The binder covers a patch of the competence protein ComFB from Desulfovibrionaceae: the end of its last helix, the C-terminal tail beyond it, and a neighboring loop and helix.

Target sequence, possibly one domain of the protein: MSDKQHRYRIGTADFSAIRNRNETRVLRMMEKVMSEPPGYQPDELSLHDIYALALNALPPRYTQTGTIVLRDPVKDEEILAAVRNAFAVVVQNPKY

Starting antibody Fv: VH: EVQLVESGGGLVQPGGSLRLSCAASGFTFSNFSMSWVRQAPGKGLEWVSLIENNGINTYYADSVKGRFTISRDNSKNTLYLQMNSLRAEDTAVYYCARNGSRSDPSDGPVWGQGTLVTVSS VL: DIQMTQSPSSLSASVGDRVTITCQASQDIAKALNWYQQKPGKAPKLLIYDATKLHTGVPSRFSGSGSGTDFTFTISSLQPEDIATYYCQQRYTVATTFGQGTKVEIK

In silico complex, binder last:
């Protein structure tokens, strides 16, 4: 663990495990879109931007420990759409 | 001032080939994704192809896949469109377009003046 | 492909009139929509980006609204120099698509 571990603590309380539940779903959909023709190969900066843009386009999904989720209100097709749009934004309008 | 100047248009027979060029100036060419957009006479706009700023990833409209190839030479500030197996429906004014940027919102899309491609027997 | 349906296909209005053009997307595209002006024999020029944002140097009589599938472009007071064809463009996907265009004329 690095200097970043310090920024996610209050004393011994560690907050680094409290994540937006959409994060891994977005990552899986990014991999899916990357594997589709023509085989988009973004650099690391672009991947970070796509990830952030997709997450910011979705309803946040931070839940309390022990919350029972019978049906996730964010559907897989919504995740995929957000990811596809994030790819389009980054591809069409790169940072420099 | 940002300028995009297309060239290489002309009259070509069906099945023929043509290579379009777009010379860019007034901006850092390698920072931007570039597109080709076409407009048939009296018709609306149709996106043709996009190439990313580094030149590696390319994208095509279904109507041109397998026949057209977009490329760029960042050392020459030039965008290209190689058009093969041309058809009458490819007849259009072809615009070179610089896409926008997320680094500066005032860097919006810019279009060239276009070059006419006529595919006719 | 995301289809963009623009209405009307043409219109005629007097100088000073409010002009409204609509664009409907075949799916939710959030605010990923641009509006362009194209004068005869010229390349398109960007007017509005992200559905509502005025591009630098564009007169304030031009505006855009909407999100999702239904978008509106407005000229609050039509001027003679606004004679042109106007296009919406979705940029929600890499395979961007345009509306069919709306030709605006002065009576």
């Amino acid at each position: 663990m690095s200097d970043k571990q310090h920024r996610y603590r209050i004393g011994t309380a560690d907050f680094s495990a409290i994540r937006n539940r959409n994060e891994t779903r977005v990552l899986r959909m990014m991999e899916k879109v990357m594997s589709e023709p023509p085989g988009y190969q973004p650099d690391e900066l672009s991947l970070h931007d796509i990830y952030a843009l997709a997450l910011n386009a979705l309803p946040p999904r931070y839940t309390q420990t022990g919350t029972i989720v019978l049906r996730d209100p964010v559907k897989d097709e919504e995740i995929l759409a957000a990811v596809r749009n994030a790819f389009a934004v980054v591809v069409q309008n790169p940072k420099y | 001032e940002v300028q995009l100047v297309e060239s290489g248009g002309g009259l070509v027979q069906p099945g023929g080939s043509l290579r379009l060029s777009c010379a860019a100036s007034g901006f850092t060419f390698s920072n931007f994704s570039m597109s080709w957009v076409r407009q048939a006479p009296g018709k609306g706009l149709e996106w043709v192809s996009l190439i990313e700023n580094n030149g590696i990833n390319t994208y095509y409209a279904d109507s041109v896949k397998g026949r057209f190839t977009i490329s760029r030479d960042n050392s020459k500030n030039t965008l290209y469109l190689q058009m093969n197996s041309l058809r009458a429906e490819d007849t259009a004014v072809y615009y070179c377009a610089r896409n926008g940027s997320r680094s500066d919102p005032s860097d919006g899309p810019v279009w060239g003046q276009g070059t006419l491609v006529t595919v006719s027997s | 492909d995301i289809q963009m349906t623009q209405s009307p296909s043409s219109l005629s209005a007097s100088v000073g009139d409010r002009v409204t053009i609509t664009c409907q997307a075949s799916q939710d595209i959030a605010k990923a929509l641009n509006w362009y002006q194209q004068k005869p024999g010229k390349a398109p020029k960007l007017l509005i980006y992200d559905a509502t944002k005025l591009h630098t140097g564009v007169p304030s009589r031009f505006s855009g609204s909407g999100s999702g599938t239904d978008f509106t472009f407005t000229i609050s007071s039509l001027q003679p120099e606004d004679i042109a064809t106007y296009y919406c463009q979705q940029r929600y996907t890499v395979a961007t698509t345009f509306g069919q265009g709306t030709k605006v004329e002065i009576k």

H: and L: mark the binder's heavy and light chains, each numbered sequentially, and residues without a prefix are the target's. All structures and binding effects here are predicted by a model, not measured in experiments. Each trial alters the incumbent, the best design so far, and is compared with it.

What does H:E52Q do in CDR-H2, where the glutamate rests against Val91? Computed binding goes down. The glutamine hydrogen-bonds to Val91's backbone, but the pose shifts: H:Ser33 trades its bond to that backbone for one to Gln92's, and H:Asn31 leaves Tyr96. The rearrangement apparently costs more than it returns, despite a new salt bridge from L:Asp28 to Arg84.

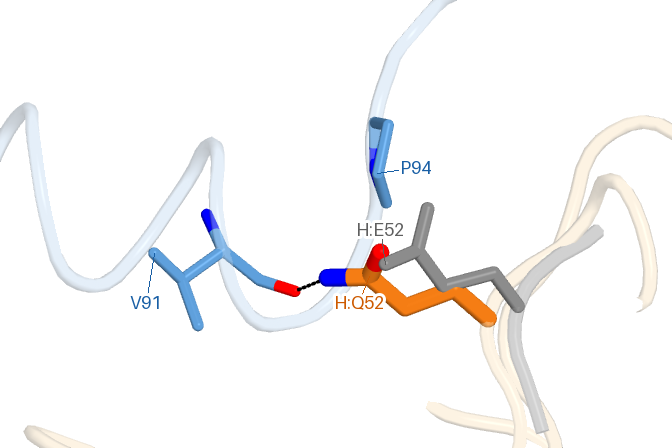
H:E52Q near Val91 and Pro94, with the old binder laid onto the new pose (old side chain gray, new one orange, target residues blue). The close-ups each come from a single predicted structure, whose polar contacts are dashed; the text goes by what most predictions agree on, which may be fewer bonds.

How does H:G100V fare, given that this CDR-H3 glycine bonds to Asn93 through its backbone? It is inferior by the score, and the model cannot place the binder reliably. The loop may need glycine's flexibility or small size here.

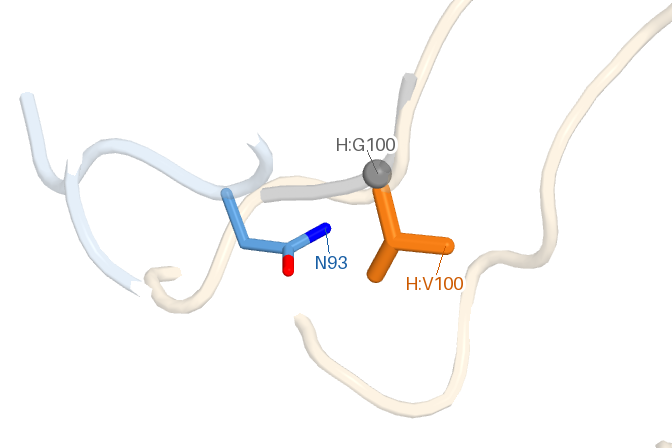
H:G100V beside Asn93.

What follows from H:L50W+H:S103F, when the leucine lies against Val91 and Gln92, and the serine touches Tyr96 and bonds to its backbone? The calculation strongly disfavors the pair, and no dependable pose emerges. Either aromatic ring could crowd the interface, and phenylalanine lacks serine's hydroxyl, but their effects cannot be separated.

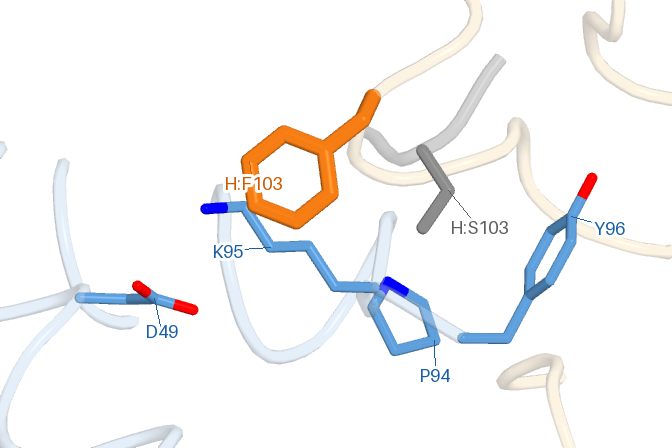
H:S103F near Lys95 and Tyr96, with the variant laid onto the earlier pose.

What about H:S33D+H:N57A+H:S101P? H:Ser33 bonds to Val91's backbone, H:Asn57 bonds to Gln41's, and H:Ser101 touches Tyr96. Computed binding falls steeply, leaving the pose uncertain. Aspartate and alanine give up hydrogen-bond donors, while proline restricts the loop, so any of them could be responsible.

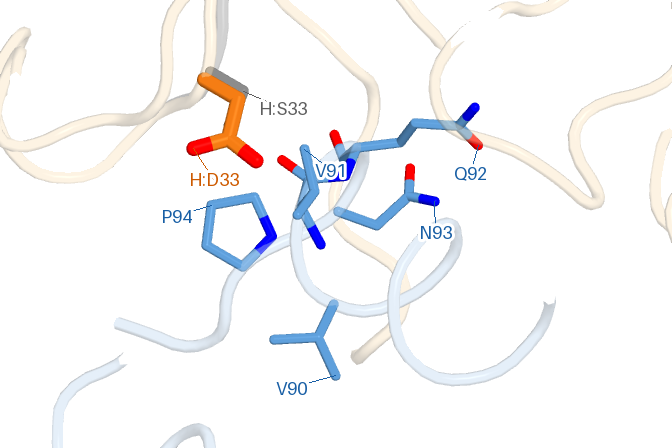
H:S33D near Val91 and Gln92, with the variant laid onto the earlier pose.

How does H:S33F+H:N53S compare, replacing the serine bonded to Val91 and an asparagine resting on Pro94? It is far inferior by the score, with no trustworthy placement. A ring may not fit where the serine sits, though shortening the asparagine could also contribute.

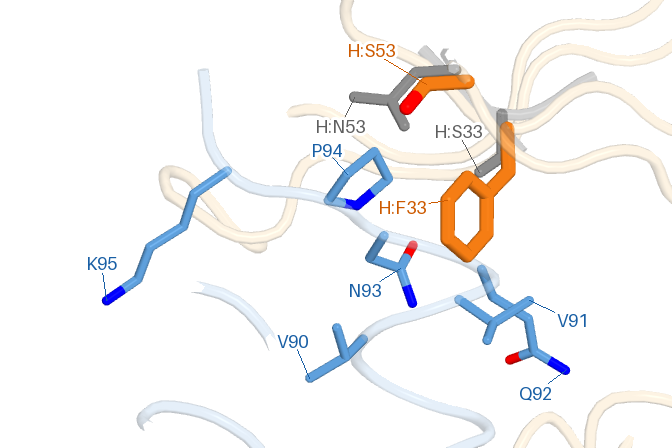
H:S33F+H:N53S near Val91 and Pro94, with the variant laid onto the earlier pose.

What happens with L:V94F in CDR-L3, where valine meets Ala88 and Val91? This change is heavily disfavored by the calculation, which finds no convincing pose. Phenylalanine is hydrophobic like the patch it faces, so its size or shape is the likely problem.

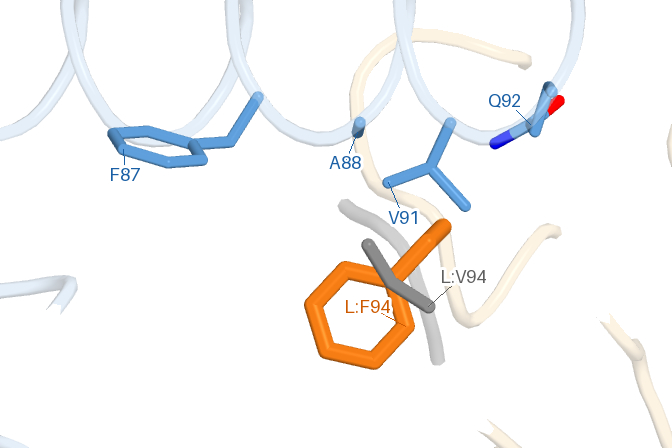
L:V94F near Ala88 and Val91.

What comes of H:D107K+L:V94I, which replaces that same valine and an aspartate hydrogen-bonded to Tyr96? Computed binding goes up, and both changes enter the incumbent. Isoleucine keeps the contacts with Ala88 and Val91, while lysine only grazes Tyr96. H:Ser33 and H:Arg102 gain bonds to the backbones of Gln92 and Val90, respectively. One extra carbon may fill the hydrophobic patch better, but the charge reversal could matter too.

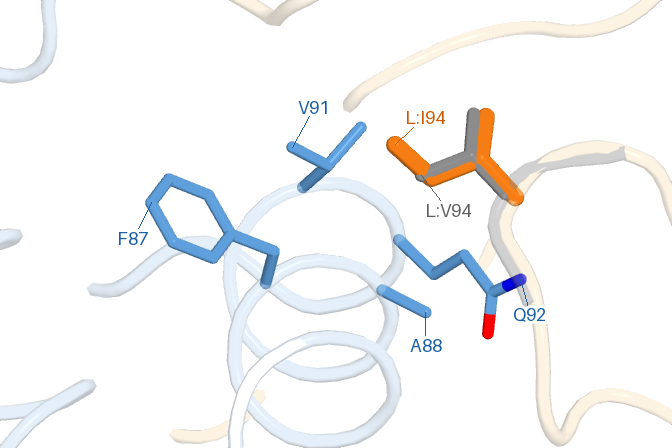
L:V94I near Ala88 and Val91.

What does H:E52Q do in this background, with the glutamate still against Val91? The result is superior by the score and becomes the incumbent. Glutamine stays on Val91, H:Tyr59 picks up Pro38, and H:Asn99 bonds to Gln92's backbone, although the two bonds just gained disappear. A neutral amide may suit this partly nonpolar spot, but the first trial shows that its value depends on the rest of the binder.

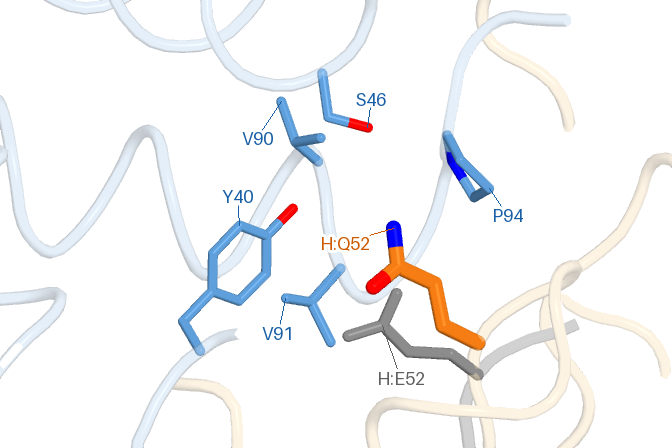
H:E52Q near Tyr40, Ser46, Val91 and Pro94.

Where does H:F32V+H:G100S+L:Y92D lead? The phenylalanine brushes Tyr96, the glycine's backbone bonds to Asn93, and the tyrosine lies against Asn85, bonding to it through its own backbone. Computed binding drops sharply, and the pose is unresolved. Losing the glycine is a plausible cause, as with H:G100V, but two aromatic rings vanish as well.

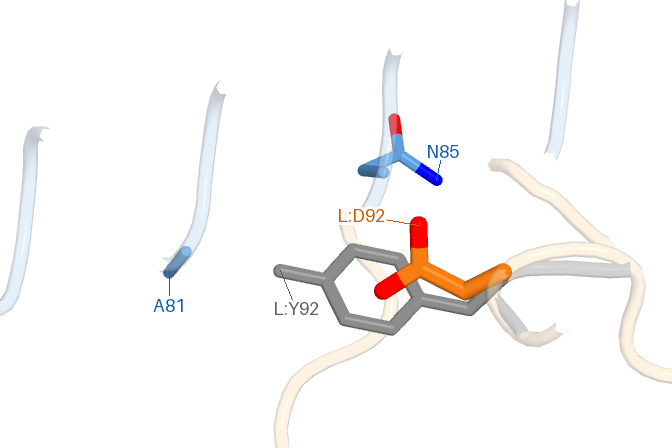
L:Y92D near Ala81 and Asn85, with the variant laid onto the earlier pose.

What is the effect of H:L50V+L:H55Q+L:T96A? The leucine contacts Val91 and Gln92, the histidine has no lasting target contact, and the threonine just reaches Gln92. The calculation favors the set, and all three changes are carried forward. The new residues make little or no contact, but H:Gln52 gains a bond to Ser46 and a contact with Pro94, and H:Arg102 bonds to Asn93's backbone. Smaller side chains may let their neighbors settle, though no single change can be credited.

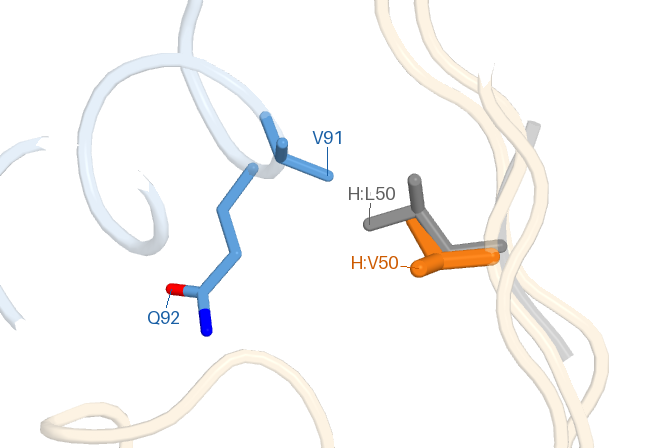
H:L50V near Val91 and Gln92.

How does H:S33V turn out, where the CDR-H1 serine bonds to Val91's backbone and touches Gln92? By the score it is much inferior, and the binder has no reliable placement. Valine removes the hydroxyl and adds a branch, suggesting that this position needs to be small, polar or both.

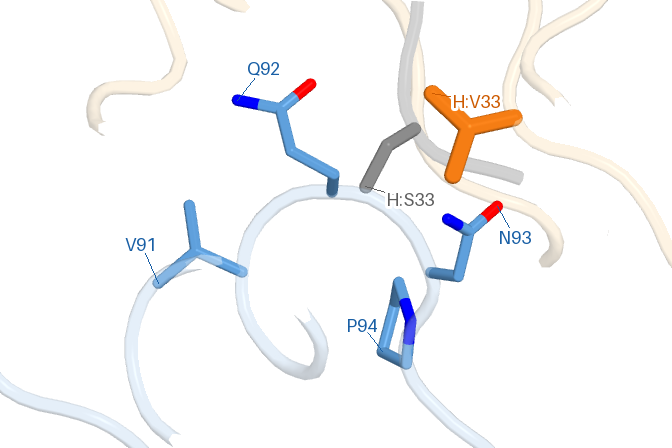
H:S33V near Val91 and Gln92.

And H:S33N+H:G100R, which replaces that serine and the glycine bonded to Asn93? Computed binding goes down a long way. Asparagine bonds to the backbones of Val90 and Val91, but arginine only skims Asn93 and Pro94, and the glycine's bond is gone. H:Gln52 loses Val91 and Pro94, and H:Asn53 also loses Pro94. Added bulk at either position may displace CDR-H2.

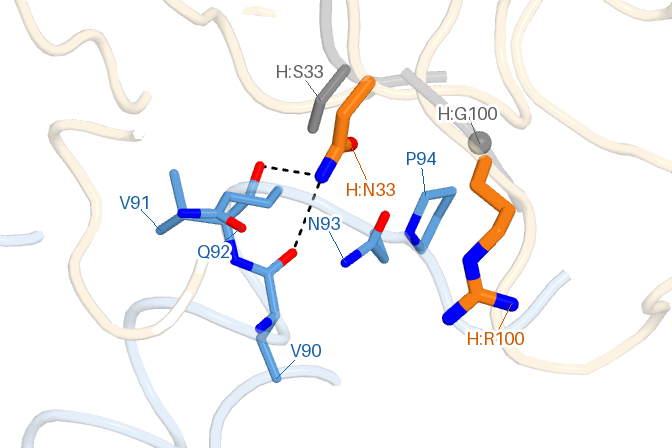
H:S33N+H:G100R near Val90, Val91, Asn93 and Pro94.

What does H:Q52Y bring, now that the glutamine bonds to Tyr40 and Ser46 while touching Val91 and Pro94? The calculation strongly disfavors it and yields no credible pose. A rigid ring probably cannot reproduce the amide's bonds in the space available.

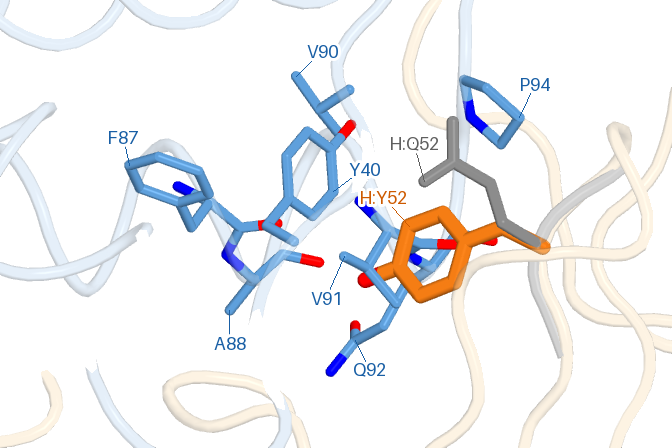
H:Q52Y near Tyr40, Val91 and Pro94, with the variant laid onto the earlier pose.

What follows from H:R102N? This CDR-H3 arginine forms a salt bridge with Asp49, bonds to Asn93's backbone, and lies against Leu53, Val89, Asn93 and the like-charged Lys95. The variant is inferior by the score. Asparagine retains only the Asn93 interactions, and H:Gln52 loses its bond to Ser46. Arginine's reach and charge seem to outweigh any repulsion from Lys95.

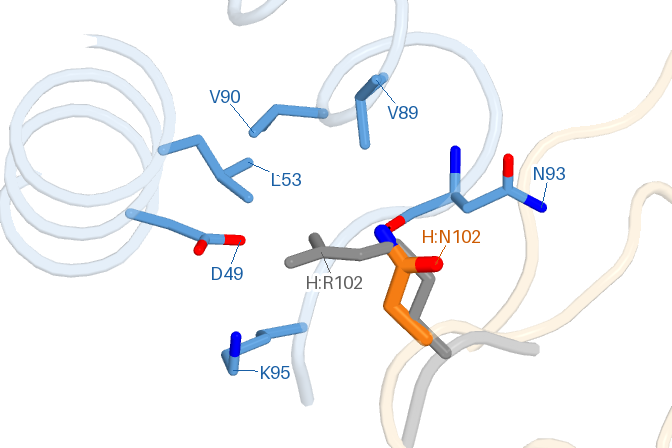
H:R102N near Asp49, Leu53, Val89, Asn93 and Lys95.

How does H:Q52I fare in place of the glutamine linking Tyr40, Ser46, Val91 and Pro94? Computed binding declines greatly. Isoleucine touches Tyr40 and Val91 but makes neither hydrogen bond, and H:Ile56 and H:Asn57 lose their hold on Gln41. Hydrophobic contact alone appears insufficient to anchor this loop.

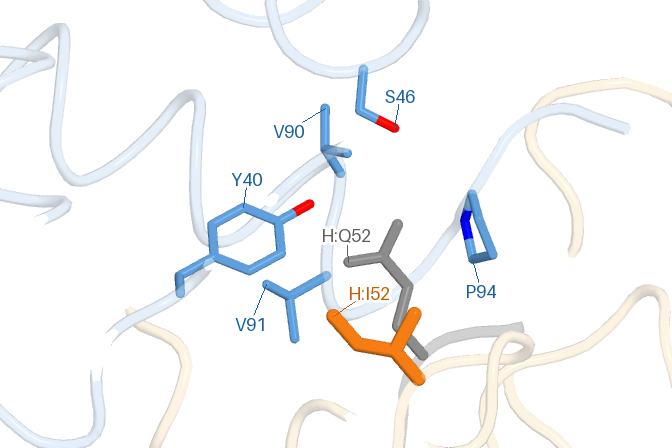
H:Q52I near Tyr40, Ser46 and Val91.

What about H:S101N, where the serine now hydrogen-bonds to Tyr96? It is disfavored by the calculation. Asparagine rests on Tyr96 and bonds to Pro94's backbone instead, and H:Asn54 gains a bond to Asp43. However, H:Arg102 loses its bond to Asn93's backbone and H:Gln52 leaves Pro94, so the longer side chain may disturb its neighbors.

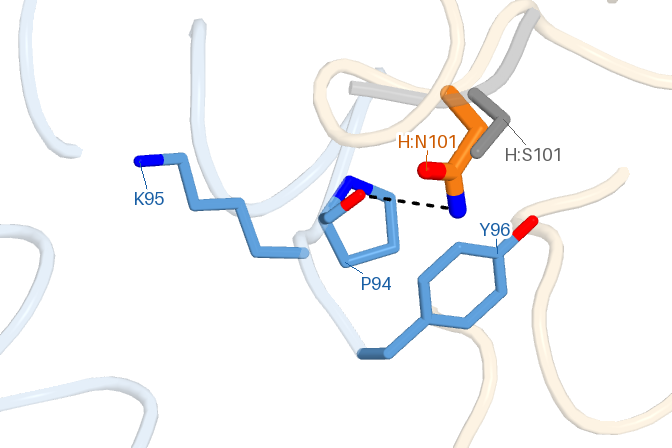
H:S101N near Pro94 and Tyr96.

What does H:V50K do, given that the valine makes only slight contact with Val91? Computed binding plunges, and the model settles on no clear pose. Lysine probably forces a long, charged side chain into a sheltered space with no partner for it.

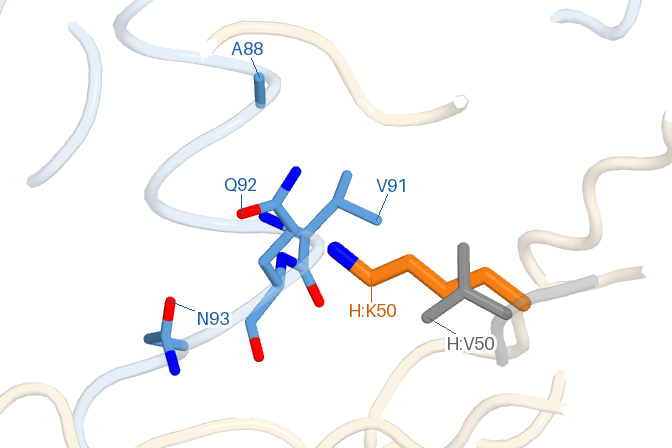
H:V50K near Ala88, Val91 and Gln92, with the variant laid onto the earlier pose.

The best design overall comes from the tenth trial and carries H:L50V+H:E52Q+H:D107K+L:H55Q+L:V94I+L:T96A. It is far superior to the start by the score, and its interface is predicted with confidence.

Final design: VH: EVQLVESGGGLVQPGGSLRLSCAASGFTFSNFSMSWVRQAPGKGLEWVSVIQNNGINTYYADSVKGRFTISRDNSKNTLYLQMNSLRAEDTAVYYCARNGSRSDPSKGPVWGQGTLVTVSS VL: DIQMTQSPSSLSASVGDRVTITCQASQDIAKALNWYQQKPGKAPKLLIYDATKLQTGVPSRFSGSGSGTDFTFTISSLQPEDIATYYCQQRYTIAATFGQGTKVEIK

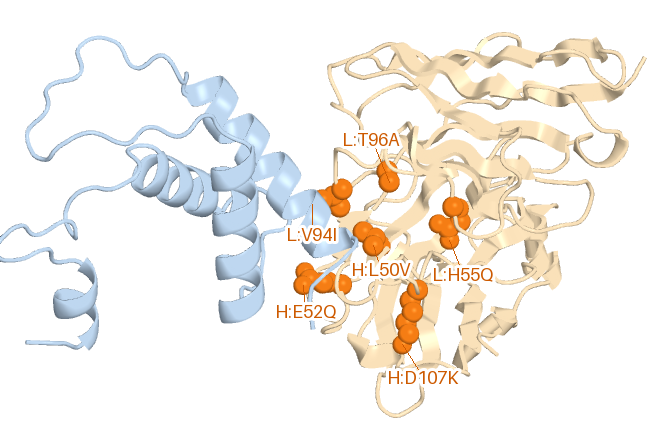
The whole final complex, with the target pale blue, the binder pale orange and side chains that differ from the start as orange spheres.

The predictions favor a binder that follows the target from Val91 to Tyr96 with small residues and hydrogen bonds, many of them to the backbone. That means serine at H:33 and H:101 and glycine at H:100, with H:Ser103 also holding Tyr96, though it is never changed alone. In the final background, H:52 is best served by glutamine, whose amide reaches Tyr40 and Ser46. H:102 suits a long, positive arginine that meets Asp49. Ala88 and Val91 take a medium aliphatic residue at L:94, and H:50 accommodates a compact nonpolar one, although the predicted gains at both come with other changes.

The calculations argue against aromatic rings at H:52 and L:94, isoleucine at H:52, valine at H:33 or H:100, lysine at H:50, and asparagine at H:101 or H:102. They also favor judging each change in context, since a new hydrogen bond can cost others nearby.